# Minibinder variants against an LprI-like protein

The target was a lysozyme inhibitor LprI-like N-terminal domain-containing protein from Sphingomonadales.

Target sequence: MILATLLALAAAAQYPEIDCDNAMAQFELNACAYKEYERADAAMNAQWKVTAAHMKEIDADFDRSQDNRPGYFDTLLAAQRAWLTYRDQHCASEGYTMRGGSAEPMVISGCQTQLTEARTKQLQDLLEEY

Starting binder: SLKFISDFQALLKRLAAAVDAGEITPAQALAQIADFIEKRKGQISDQFAKQLRGLVQSAVDAGPNDEDVFRTRVAQLRYVLASIRRKETQ

Predicted complex (target, then binder):
């Protein structure tokens, strides 16, 4: 995973711009898939900031004298950390459908994009529930 | 269109399974994929139709009955379809 990710980043750095709407070569598709993952990850982090701030606001108003369990933010943070580990391990496993082949990075990044977009939706939905 | 994408994804799953089971050859699966694209290309942009056709033709040119080539090209097609779906739902 790390080596395949580094190769995709190096390819992107060496070529000013890959036309992802017309990409057909595997190295191009790997770079395009990684760029899509980067955008999805950035979008999730932006949503995380909004949702996490909302949980902290709820914590500030919550009376813990009758319920001493972890707060809203700490509980969501623990879930986010577990989810990040799940995303990366699961997508490494999906990458093994193409293990050792030139398409492995593309499969990993595509998997990460799909899971990350779904997580962003979950974080947005939590904001609406509170 | 989302229907084109969903139908194509279902086709790829069925054809990959049929190739794995030895019911059809990779070349026969590629021919069905090419036919699917040509009959329904009006449901997507000319640019995406060209990309999809190019991926299929690349597989034919590289070895129409090579199972490793077929698996790689199916993975590429699945990635491109997922990418189109995201762009159309954003």

All structures and effects on binding here were computational predictions, and none was measured.

## Step 1: A75I

With A75I, the complex was predicted to hold together about as well as before. A75, on binder helix 4, had only grazed the target's M98, M106 and V107, whereas isoleucine packed against M98. A larger aliphatic group is a reasonable match for that hydrophobic patch, but the contact brought no clear gain, and the starting sequence remained the working design.

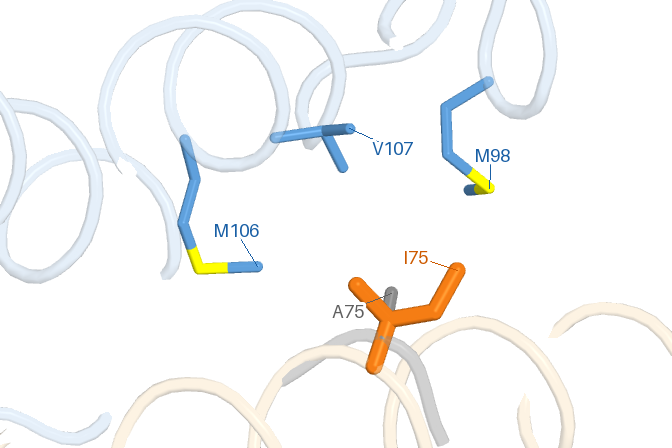
A75I, with the old side chain in gray, the new one in orange and target residues M98, M106 and V107 in blue. In every panel, a dashed line is a polar contact in that particular model; some don't hold up in repeat predictions, and the text doesn't count them.

## Step 2: Y79F

Y79F left the design a stronger predicted binder. Y79, on helix 4, had packed against the target's L29, A33, E36 and M106, with hydrogen bonds to E36 and the backbone of A33. Phenylalanine gave up those bonds, kept the packing and also reached the target's C32. The site is largely nonpolar, so the hydroxyl may have cost more to strip of water than its bonds repaid. F79 entered the working design.

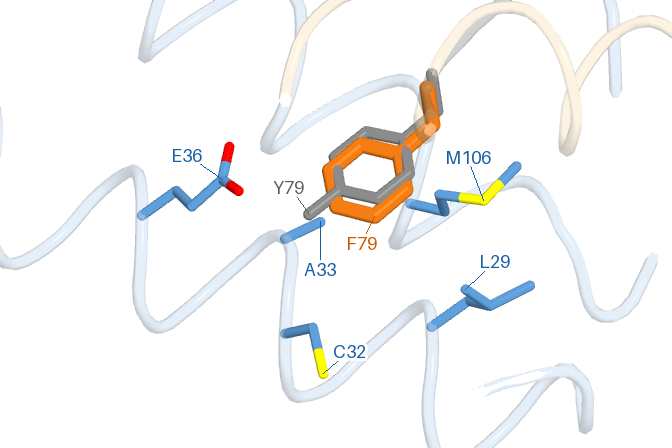
Y79F among target residues L29, C32, A33, E36 and M106.

## Step 3: Q51H and R86H

Together, Q51H and R86H were neutral for computed binding. Q51, on helix 3, had hydrogen-bonded to the target backbone at C20 and A23 and leaned on N22, while H51 found no lasting partner. R86, on helix 4, had formed salt bridges with the target's E36 and E117, while H86 merely brushed M24.

The binder had also moved to a different pose, so the tie said little about whether histidine could serve at either position in the original arrangement. Neither swap was kept.

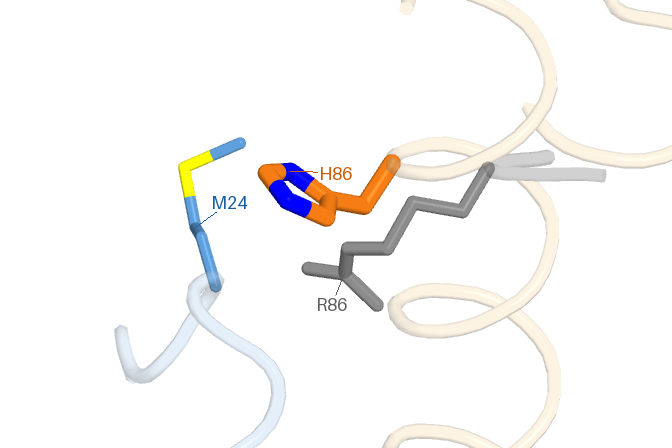
R86H near target residue M24, with the old binder laid onto the new pose.

## Step 4: F8M and S58Q

The variant carrying F8M and S58Q was predicted to bind the target more strongly than the working design. Position 8, on helix 1, made no consistent contact with either side chain. On helix 3, S58 had also been free of the target, and the longer glutamine just reached its M24. So faint a contact hardly explained the gain, and neither swap was tried alone. Both were carried forward.

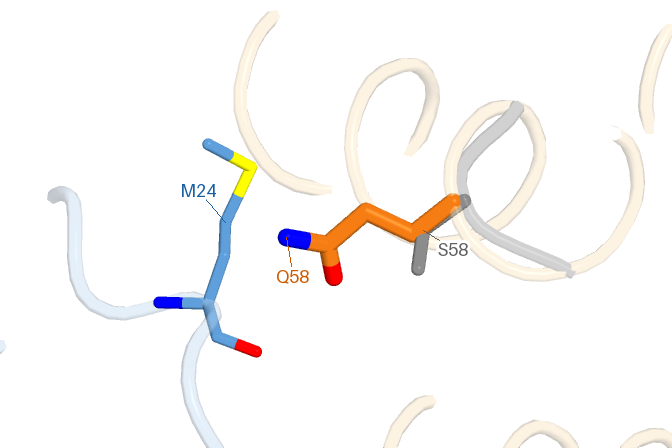
S58Q beside target residue M24.

## Step 5: R86Q

Owing to R86Q, the modelled complex weakened sharply. R86 had paired with the target's E36 and E117 while lying against T113 and E117. With glutamine, the binder could no longer be placed reliably. A shorter, uncharged side chain presumably could not stand in for arginine between those carboxylates, and the working design kept R86.

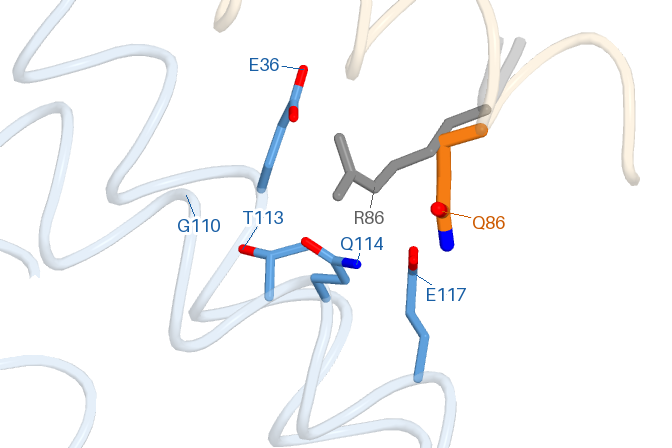
R86Q laid onto the earlier design's pose, with target residues E36, G110, T113, Q114 and E117.

## Step 6: R86Y

R86Y made the design a far weaker binder in the prediction, and it was dropped. Again there was no trustworthy pose from which to read new contacts. Tyrosine offers bulk and a hydroxyl, but no charge to pair with the target's E36 and E117. The likely reading was that this pose depended on a long, positive side chain here, since the earlier histidine variant had held level only with a second swap and a different pose.

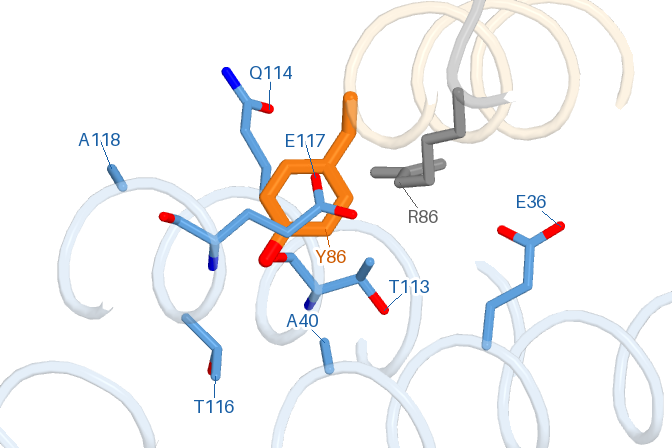
R86Y laid onto the earlier design's pose, with target residues including E36, T113, Q114 and E117.

## Step 7: V80Y

V80Y was strongly unfavorable for predicted binding. V80, next to F79 on helix 4, had made only glancing contact with the target's L29, and the tyrosine variant had no dependable pose. Light contact need not mean spare room, and the large ring may have crowded the target near L29 and kept the helix from seating. Valine stayed.

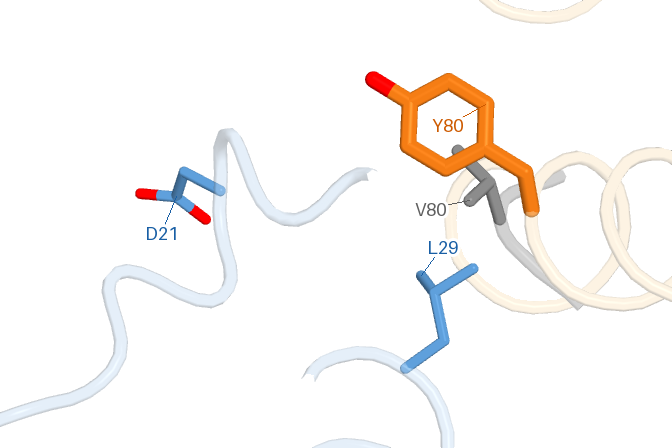
V80Y with target residues D21 and L29.

## Step 8: L55W

As a variant of the working design, L55W was computed to bind the target much more weakly. L55, on helix 3, had packed against the target's M24. Tryptophan only skimmed that methionine, and the binder's Q51, a turn away, lost its hydrogen bond to the target backbone at C20. The indole was probably too bulky to let this helix lie snugly against the loop, and leucine was retained.

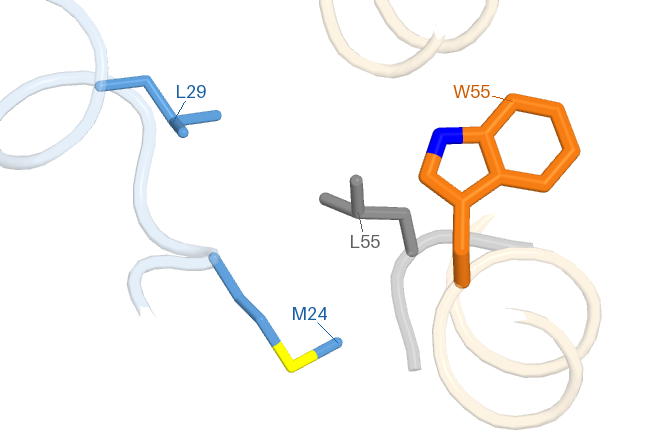
L55W with target residues M24 and L29.

## Step 9: Q51L

After Q51L, the predicted complex stayed about as stable as before. Glutamine's hydrogen bonds to the target backbone at C20 and A23 disappeared, but leucine kept the packing on N22 and added contact with M24. Nonpolar packing may have offset the lost bonds, or those bonds may have contributed little in the first place. The working design kept Q51.

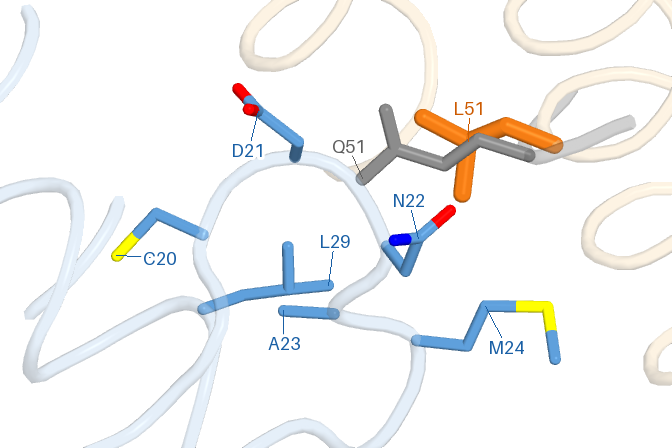
Q51L with target residues C20, D21, N22, A23, M24 and L29.

## Step 10: R71G

R71G left the design an equally good binder by prediction. R71, on helix 4, had hydrogen-bonded to the backbone of the target's T97 in the starting complex, but in the working design it only brushed M98, as did glycine. That the whole side chain could go suggested it bore little load. The swap was not adopted.

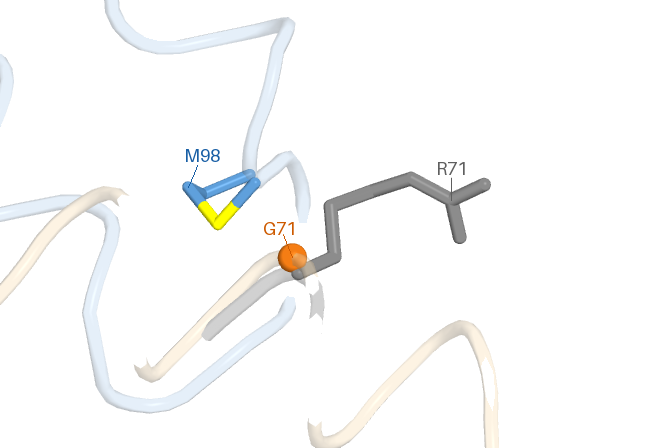
R71G next to target residue M98.

## Step 11: I84R

I84R was highly favorable for computed binding. I84, on helix 4, had no regular partner on the target, whereas arginine formed a salt bridge with D21 in the target's loop. A positive charge suits that acidic neighbor, but the swap also replaced a hydrophobic side chain with a polar one, and either change could have mattered. R84 joined the working design.

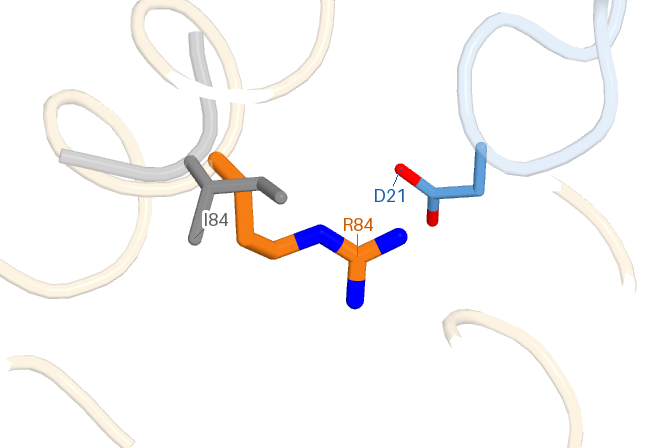
I84R with target residue D21.

## Step 12: A29G

The A29G variant was expected to bind the target as effectively as the working design. The binder's A29 lay on helix 2, and neither it nor glycine engaged the target. Glycine generally costs a helix some stability, but no penalty showed in the modelled binding. Alanine remained.

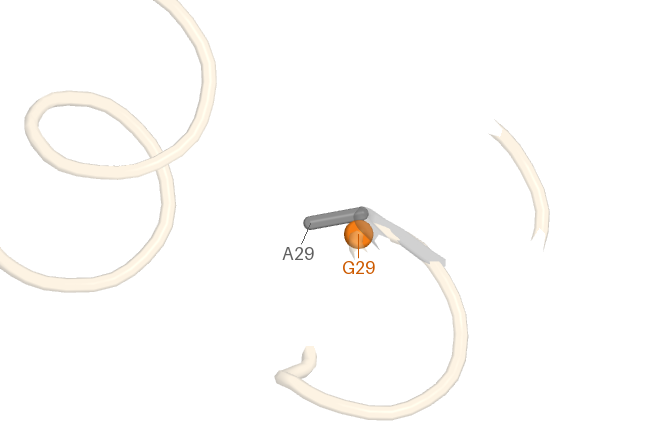
A29G on the binder, with no target residue close enough to be drawn.

## Step 13: R73A

Owing to R73A, the modelled complex strengthened. Position 73, on helix 4, had no sustained contact with the target before or after, and the differences appeared elsewhere. The binder's Q58 now packed against the target's M24 and hydrogen-bonded to its backbone, while the binder's Q47 lost a hydrogen bond to the target's N22. The binder may have settled a little differently against that loop, though the contacts did not show why. A73 was carried forward.

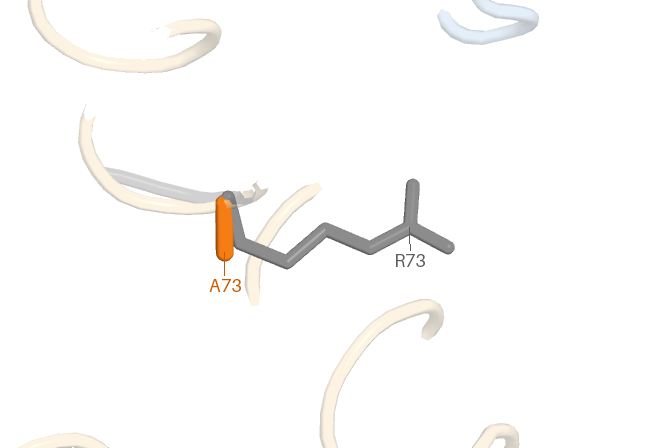
R73A on the binder, with no target residue near enough to appear.

## Step 14: A75V

A75V left the design's predicted affinity about where it was. Valine turned alanine's light contacts with the target's M98, M106 and V107 into proper packing, while the binder's R71 lost the hydrogen bond it had regained with the target backbone at T97. As with isoleucine, covering more of this hydrophobic patch gave no net benefit, and A75 stayed.

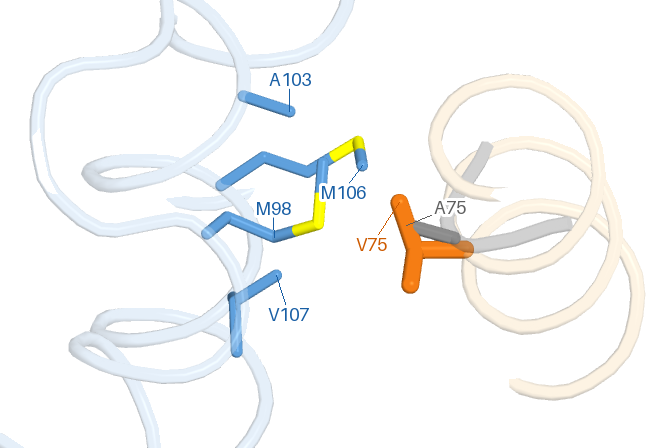
A75V with target residues M98, A103, M106 and V107.

## Step 15: R84Q

R84Q was neutral for predicted binding. By this stage R84 only grazed the target's D21. Glutamine made no persistent contact, and the binder's Q51 lost its packing on the target's N22.

This cast doubt on the salt bridge as the whole explanation for step 11. An uncharged polar residue did about as well in this background, so removing isoleucine may have mattered more than adding a charge. The working design kept R84.

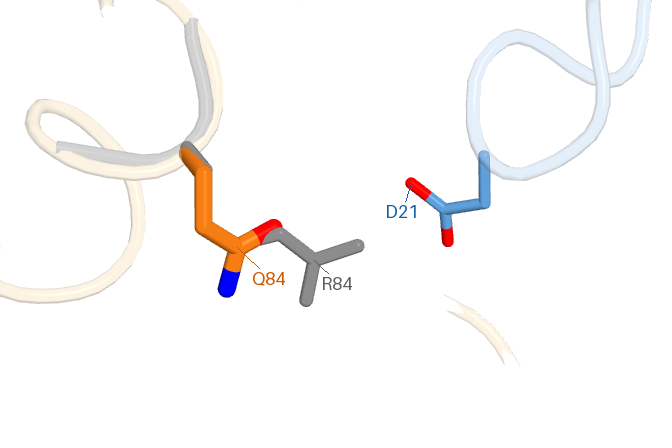
R84Q beside target residue D21.

## Step 16: A75Y

As a variant of the working design, A75Y was modelled as an equally effective binder. Where alanine had scarcely met the target, tyrosine packed against M98 and V107 and hydrogen-bonded to T97. Position 75 had now accepted branched and aromatic side chains without profiting from either, which suggested a roomy edge of the interface. The swap was set aside.

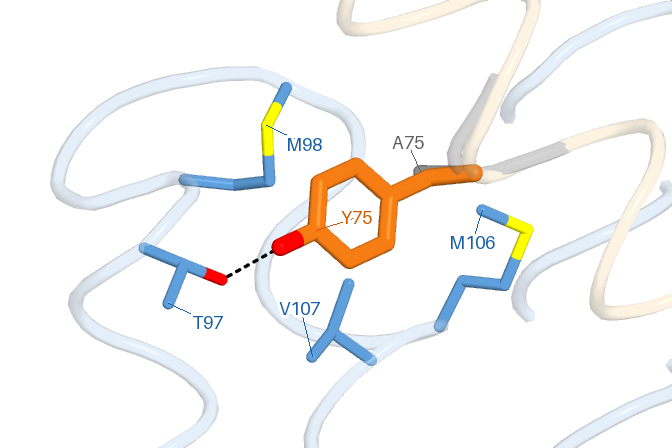
A75Y with target residues T97, M98, M106 and V107.

## Step 17: D20K and T72Q

With D20K and T72Q, the computed complex held much as before. The binder's position 20, on helix 1, stayed clear of the target with either charge. T72, on helix 4, had lightly touched the target's Q26, M98 and A103, and glutamine hydrogen-bonded to Q26 and S102 and packed against M98 and A103. Meanwhile the binder's R71 lost its packing on M98, so the new contacts may partly have displaced an old one. Neither swap was kept.

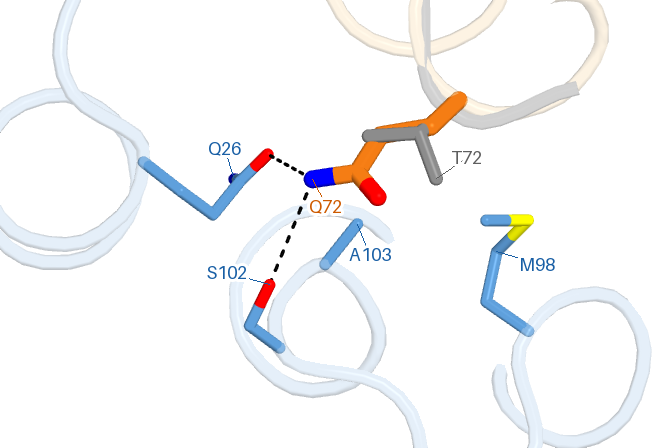
T72Q with target residues Q26, M98, S102 and A103.

## Step 18: P26A and T72G

P26A and T72G left the design an equally good predicted binder. The binder's position 26, on helix 2, did not engage the target as proline or alanine. Of threonine's faint contacts at position 72, glycine retained only that with the target's M98, and the binder's R71 lost its hydrogen bond to the target backbone at T97. Position 72 thus seemed to matter little, although both of its swaps had come paired with another. The working design was unchanged.

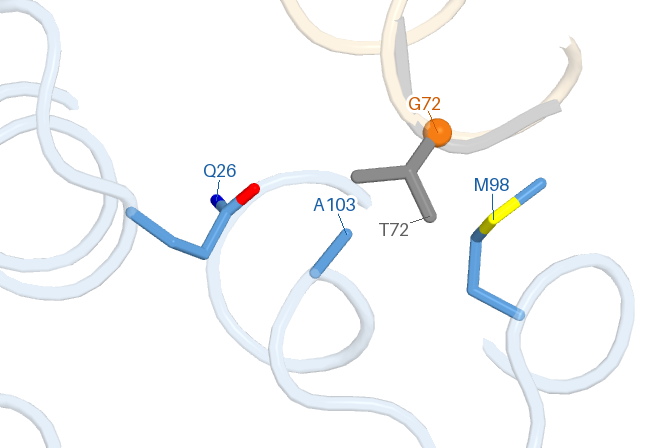
T72G with target residues Q26, M98 and A103.

## The best design and what the target wants

The best design carried F8M, S58Q, R73A, Y79F and I84R. It was predicted to bind far better than the starting binder, and its interface was modelled with confidence.

Final binder: SLKFISDMQALLKRLAAAVDAGEITPAQALAQIADFIEKRKGQISDQFAKQLRGLVQQAVDAGPNDEDVFRTAVAQLRFVLASRRRKETQ

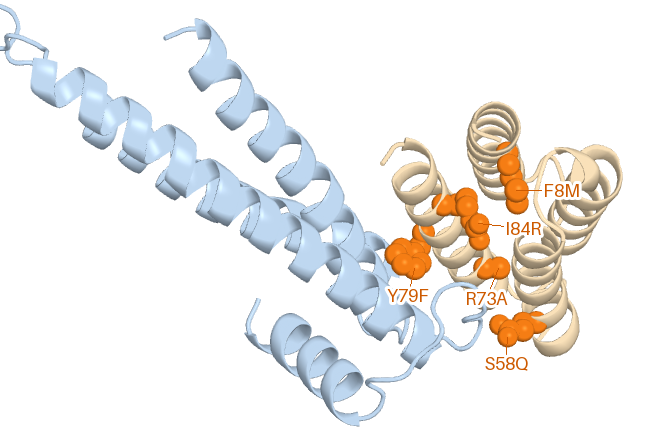
The whole final complex, with the target in pale blue, the binder in pale orange and the side chains that differ from the start as orange spheres.

Binder helix 4 carried much of the interface. The predictions favored phenylalanine over tyrosine at 79, against the target's L29, C32, A33, E36 and M106, and arginine at 86, between the target's E36 and E117. Around them, the binder's Q76, S83 and K87 made polar contacts with the target's Q26, E36 and D21, respectively, though none was varied.

Helix 3 met the target loop from C20 to M24. Here the predictions favored leucine over tryptophan at 55, against the target's M24. The binder's Q47, Q51 and Q58 hydrogen-bonded to the loop backbone, although leucine served as well at 51 and Q58 was introduced only alongside M8.

Elsewhere on the binder, the predictions favored a polar residue at 84 and alanine over arginine at 73, and were largely indifferent to the swaps at 71, 72 and 75, even those that added contacts. They argued most strongly against putting large aromatic rings at 55 or 80 and, in this pose, against trading R86 for an uncharged side chain.